A protein surface that mixes oily side chains with acidic ones poses a double problem. A binder has to cover the nonpolar patches closely, while giving any charge or backbone group it buries a partner to replace the water it loses. Here the surface belongs to an RNA-binding protein, possibly a single domain of it, from an unclassified Candidatus Bathyarchaeota archaeon, and the binder is a nanobody.

Target sequence: MAELRESLGLDLEEFFGTKPRIELLETRDCEVFLSNGKAVLLRMDDNIVPTLLFDEYLPLLPRVVVDMGAIPHICNGADVMAPGILRVEGEFSKDDLVLVVDERHGRPLAVGRALTDSETVKSAKHGRVVKNLHYVGDKIWKTLKKI

Starting nanobody: QVQLQESGGGLVQAGGSLRLSCAASERTFSFFAVGWFRQGPGKEREFAAAILMLGGVRYYADSVKGRFTISRDNDKNTVYLQMNSLKPDDTAVYYCAADRYFRPDRIPKPDGYEYWGQGTQVTVSS

All structures are computed, and each mutation's effect is inferred from how a prediction rates the interface, with nothing measured. Residues are numbered sequentially along each chain, not by an antibody scheme. Each candidate is made from and compared with the parent, the best design so far.

At the start, the nanobody's CDR1 loop rests on target Leu8, Leu10, Leu12 and Phe15, and CDR3 reaches target Asp11, Glu14 and Leu60. CDR2 lies against target Ile48, Tyr57, Leu60 and Leu61, while binder Arg58 and Arg72 form salt bridges with target Asp96.

The first candidate changes Gly55 to Ile in CDR2, and predicted affinity decreases sharply. In the parent, this glycine makes a backbone-to-backbone hydrogen bond with target Leu97; with isoleucine, no reliable pose emerges. A branched side chain may prevent the two backbones from coming close enough.

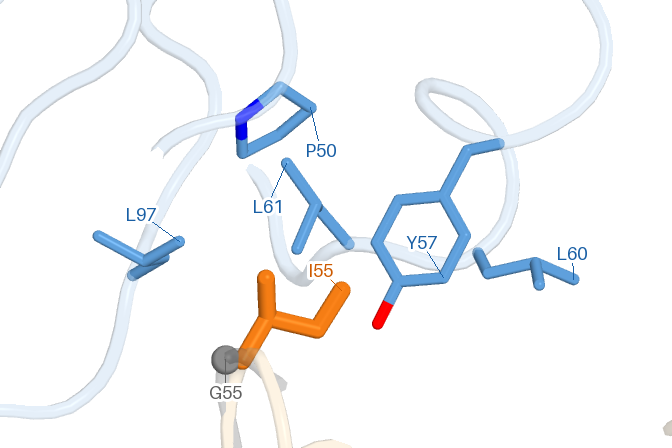
Gly55 to Ile, laid onto the parent's pose near target Tyr57, Leu61 and Leu97, with the old side chain gray, the new one orange and target residues blue. In every panel, a dashed line is a polar contact in that particular model; a bond that most other predictions lack is treated as absent in the text.

Mutating Phe102 to Glu in CDR3 brings a large decrease in predicted affinity. The phenylalanine only grazes target Phe15, yet the glutamate variant cannot be placed with confidence. A carboxylate is probably a poor neighbor for this nonpolar patch.

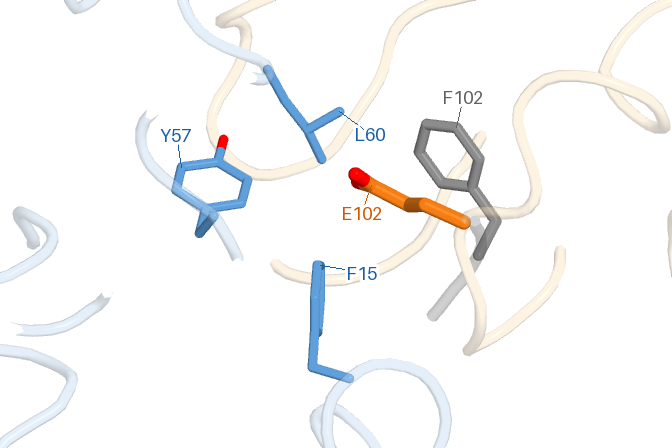
Phe102 to Glu, with target Phe15, Tyr57 and Leu60.

With Gly56 to Ala in CDR2, predicted affinity decreases steeply. The glycine has only a glancing contact with target Asp96, but one added methyl group leaves the binding mode uncertain. Glycine can adopt backbone angles that other residues resist, and this loop may need them.

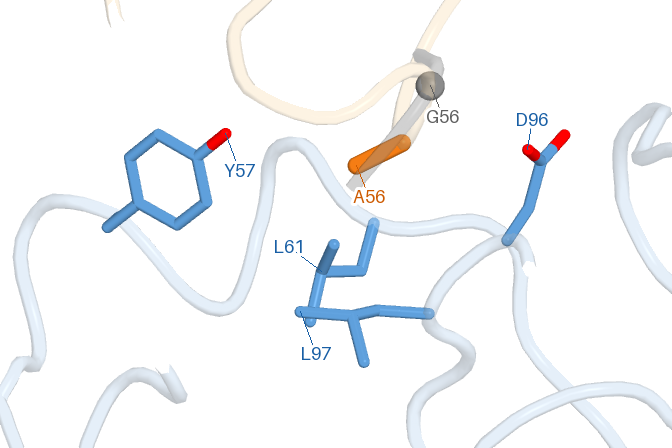
Gly56 to Ala, laid onto the parent's pose near target Asp96 and Leu97.

Next comes Pro108 to Gly in CDR3, and predicted affinity increases. Neither residue keeps a steady contact with the target, but the pose shifts. Binder Phe32 now packs against target Phe15 and Tyr57, and binder Arg100 forms a salt bridge with target Glu14, while binder Phe31 leaves target Leu10. Removing the rigid proline ring plausibly lets the loop settle differently. This candidate becomes the parent.

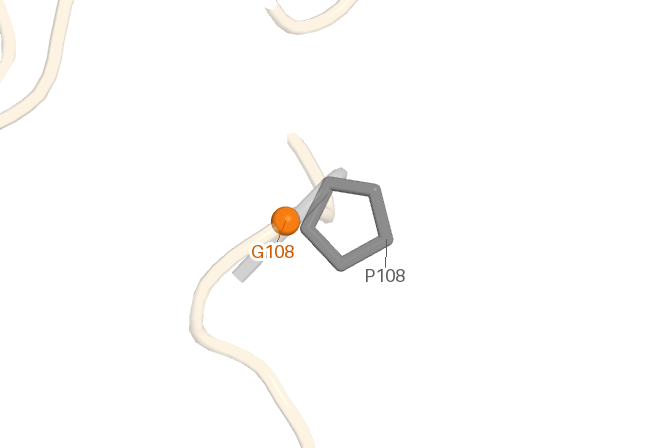
Pro108 to Gly, with no target residue close enough to be drawn.

For Leu54 to Glu in CDR2, the result is a large decrease in predicted affinity. The leucine nestles among target Ile48, Pro50 and Tyr57, and hydrogen-bonds to that tyrosine through its backbone. Glutamate gives no dependable pose, likely because its charge would shed water without finding a partner in this oily recess.

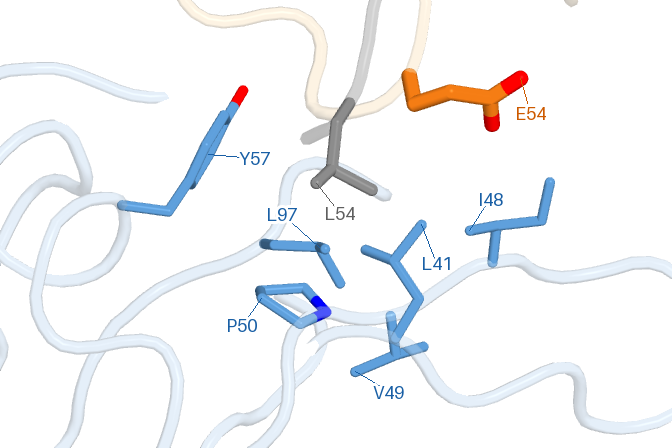
Leu54 to Glu, laid onto the parent's pose near target Ile48, Pro50 and Tyr57.

One candidate pairs Gly56 to Glu with Arg100 to Phe, and its predicted affinity decreases greatly. The parent's Arg100 packs against and salt-bridges target Glu14, and shares a backbone hydrogen bond with target Phe15. Phenylalanine cannot keep that charge pair, and the new glutamate would sit near the acidic target Asp96. The complex is no longer modelled convincingly, and either mutation could be responsible.

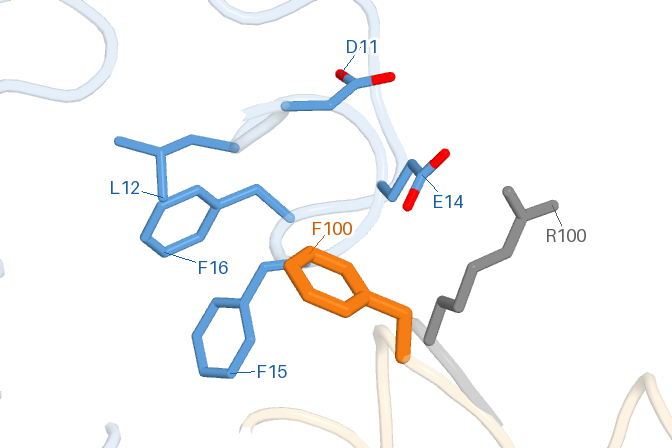
Arg100 to Phe, laid onto the parent's pose near target Glu14, Phe15 and Phe16.

When Gly55 is changed to Tyr, predicted affinity decreases markedly. The parent's backbone bond to target Leu97 gives way to an unresolved pose. An aromatic ring fares no better than isoleucine, which suggests a limit of space or backbone geometry.

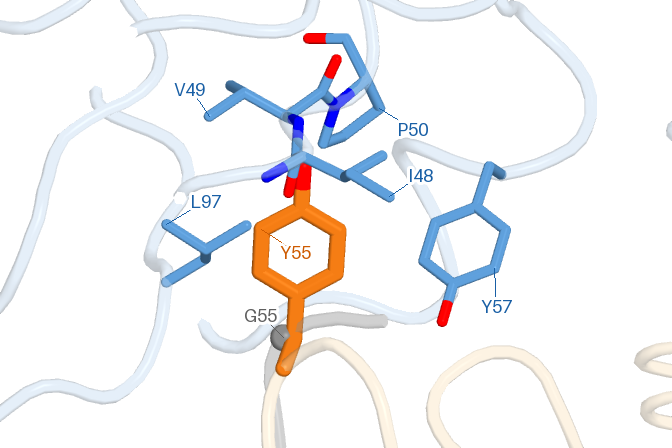
Gly55 to Tyr, laid onto the parent's pose near target Ile48, Tyr57 and Leu97.

Combining Gly55 to Gln with Arg58 to Ile decreases predicted affinity by a wide margin. These CDR2 mutations disturb the glycine that bonds to target Leu97 and remove the charge that pairs with target Asp96, and no trustworthy pose remains. Other replacements of Gly55 are damaging alone, so the arginine's own contribution cannot be read from this result.

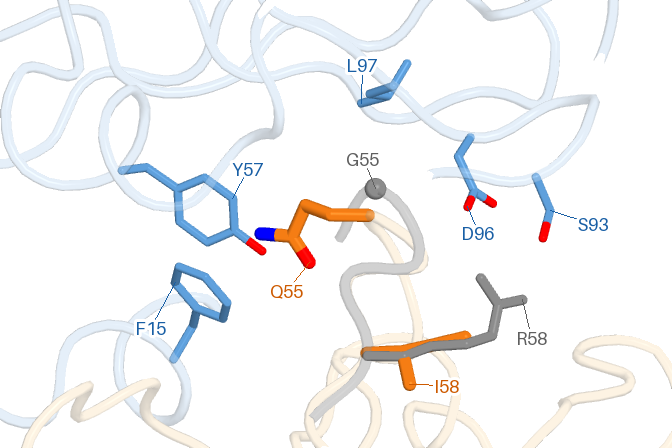
Gly55 to Gln and Arg58 to Ile, laid onto the parent's pose near target Ser93, Asp96 and Leu97.

Phe102 to Tyr adds a single hydroxyl group, and predicted affinity decreases substantially. In the current parent, the ring packs against target Phe15, Phe54, Glu56, Tyr57 and Leu60, with a backbone hydrogen bond to Phe15. Tyrosine keeps that bond and adds others to the backbone of target Glu56 and Tyr57, but loses target Phe54 and Leu60. Binder Phe32 also parts from target Tyr57. The new hydrogen bonds apparently do not repay the lost packing, and, as with glutamate, a polar group seems unwelcome here.

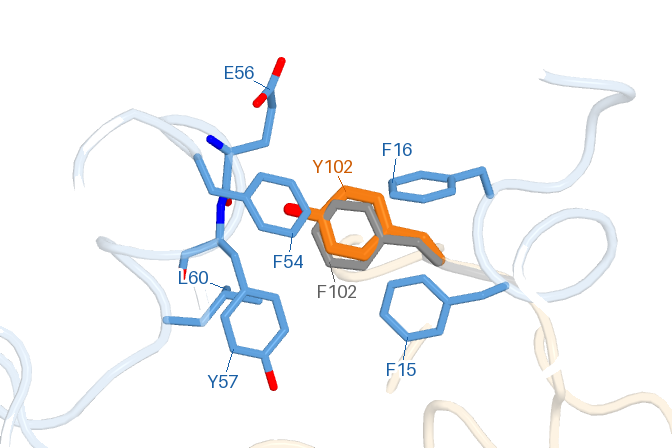
Phe102 to Tyr, with target Phe15, Phe54, Glu56, Tyr57 and Leu60.

A large decrease in predicted affinity follows Phe32 to Met in CDR1. Methionine still touches target Phe15 and Tyr57, as the ring does. However, binder Leu52 loses target Leu60, and binder Phe102 loses target Phe54. The rigid ring may brace neighboring contacts in a way that a flexible chain cannot.

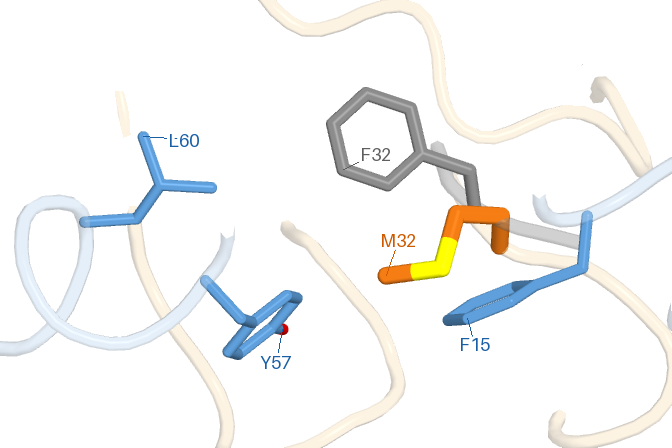
Phe32 to Met, with target Phe15, Tyr57 and Leu60.

Changing Val57 to Pro in CDR2 increases predicted affinity. Both residues pack against target Leu60 and Leu61, but with proline, binder Tyr59 gains a hydrogen bond to the backbone of target Leu60. Proline restricts its own backbone and may hold the loop in a suitable shape while preserving the nonpolar contact. The mutation joins Gly108 in the parent.

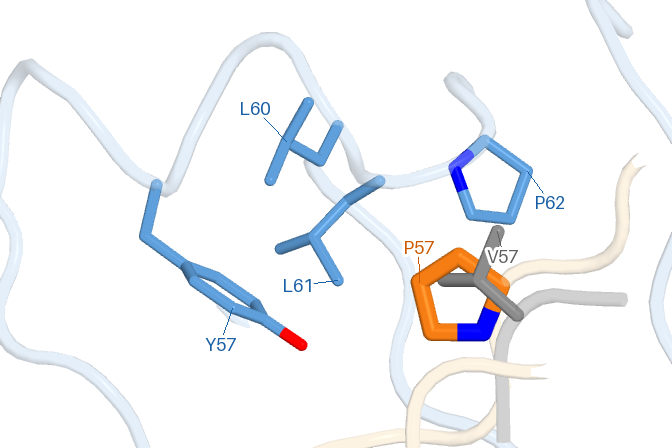
Val57 to Pro, with target Tyr57, Leu60, Leu61 and Pro62.

With Glu114 to Asp in CDR3, predicted affinity decreases strongly. The parent's glutamate lies near target Glu14, a like charge, so shortening it might seem helpful. Aspartate indeed makes no steady target contact, but the nanobody adopts a different pose. The contacts do not explain why this is so costly.

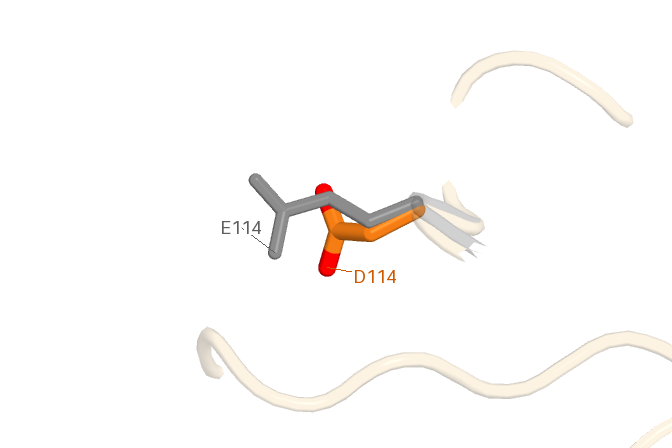
Glu114 to Asp, with the parent laid onto the new pose and no target residue close enough to be drawn.

Asp99 to Thr, also in CDR3, gives an increase in predicted affinity. Neither residue touches the target consistently, so the contacts offer no explanation. An effect on loop shape, or less negative charge near an acidic site, is possible. Thr99 is carried forward.

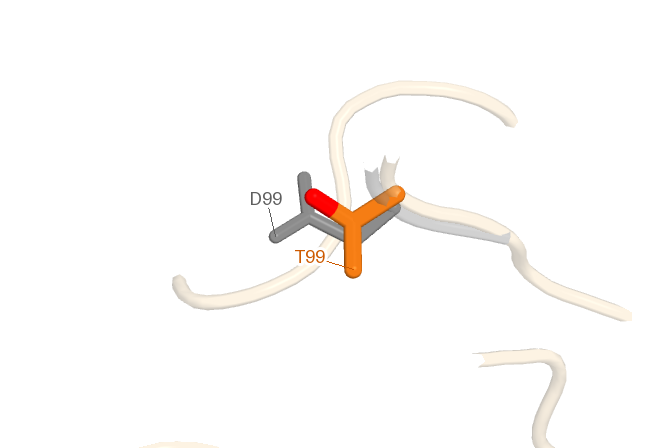
Asp99 to Thr, with no target residue close enough to be drawn.

The candidate carrying Gly56 to Ser shows a steep decrease in predicted affinity. The light touch on target Asp96 is replaced by an uncertain pose. Small polar, small nonpolar and, in a double mutant, acidic replacements all fare badly, which points to a need for glycine itself.

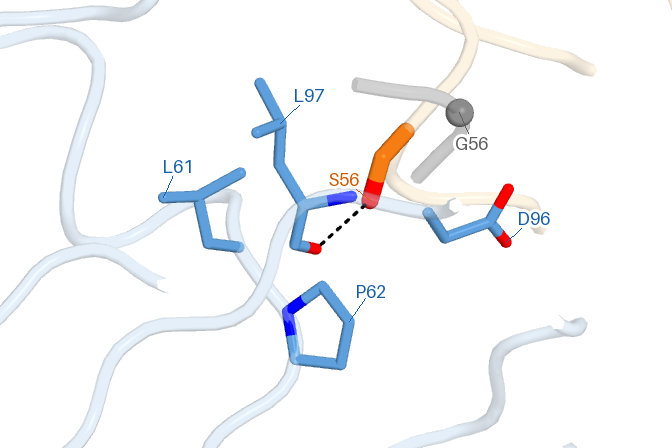
Gly56 to Ser, with target Leu61, Pro62, Asp96 and Leu97.

Phe29 to Ser in CDR1 arrives together with Tyr101 to Lys in CDR3, and predicted affinity increases. In the parent, the phenylalanine packs against target Gly9 and the tyrosine against target Glu14. Serine merely brushes target Gly9 and Leu10, and lysine brushes target Glu14 and Phe15. The positive charge may suit this acidic neighborhood, though no salt bridge appears and neither mutation can be credited separately. Both enter the parent.

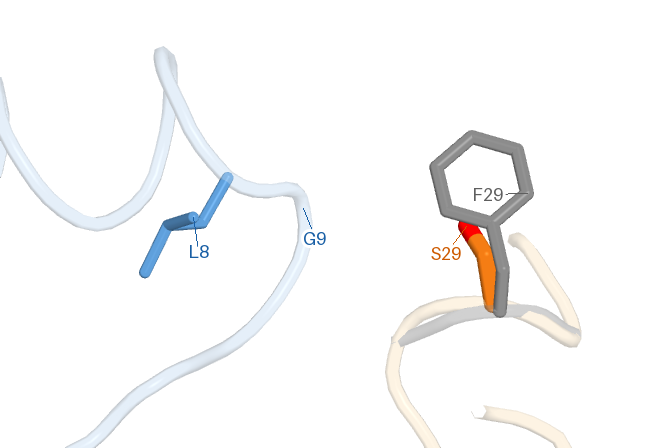
Phe29 to Ser, with target Leu8 and Gly9.

On mutating Leu52 to Arg in CDR2, predicted affinity decreases sharply. Leucine packs against target Leu60, whereas arginine yields no credible pose. A long, charged side chain probably fits this nonpolar contact poorly, even with acidic residues elsewhere on the site.

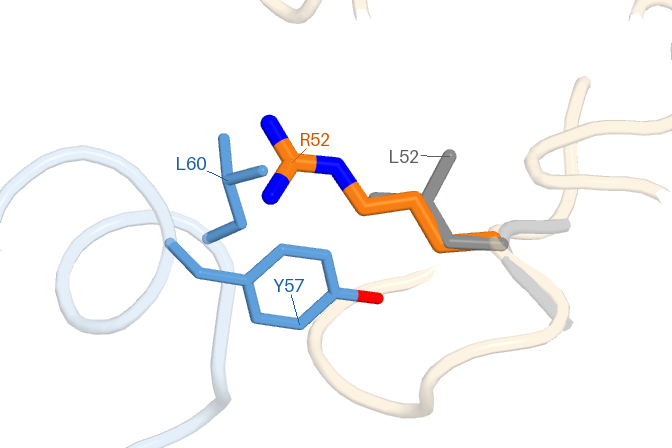
Leu52 to Arg, laid onto the parent's pose near target Tyr57 and Leu60.

The best design overall carries Phe29 to Ser, Val57 to Pro, Asp99 to Thr, Tyr101 to Lys and Pro108 to Gly. Its predicted affinity is far higher than that of the starting nanobody, and its interface is modelled with confidence.

Final nanobody: QVQLQESGGGLVQAGGSLRLSCAASERTSSFFAVGWFRQGPGKEREFAAAILMLGGPRYYADSVKGRFTISRDNDKNTVYLQMNSLKPDDTAVYYCAATRKFRPDRIGKPDGYEYWGQGTQVTVSS

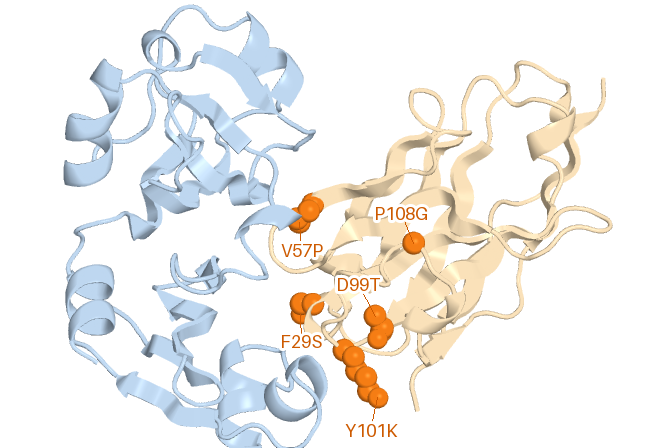
The final complex, with the target pale blue, the binder pale orange and the side chains that differ from the start as orange spheres.

For this target, the predictions favor a closely packed nonpolar center. Binder Phe32 and Phe102 cover target Phe15, Tyr57 and Leu60, with Phe102 also reaching target Phe16 and Phe54, and both are best left as phenylalanine. Binder Leu54 fits against target Ile48 and Pro50, while binder Leu52, Pro57 and Pro104 gather around target Leu60. CDR2 does best with glycine at 55 and 56, the former bonding to the backbone of target Leu97.

Around this center, binder Arg58 pairs with target Asp96 and binder Arg100 with target Glu14, although neither arginine is tested alone. Loop shape also appears to matter, with proline favored at binder position 57 and glycine at 108, and threonine is preferred to aspartate at 99. The predictions argue against side chains at binder positions 55 and 56, charges at 52, 54 or 102, a hydroxyl on the ring at 102, a flexible chain in place of the ring at 32, and shortening Glu114.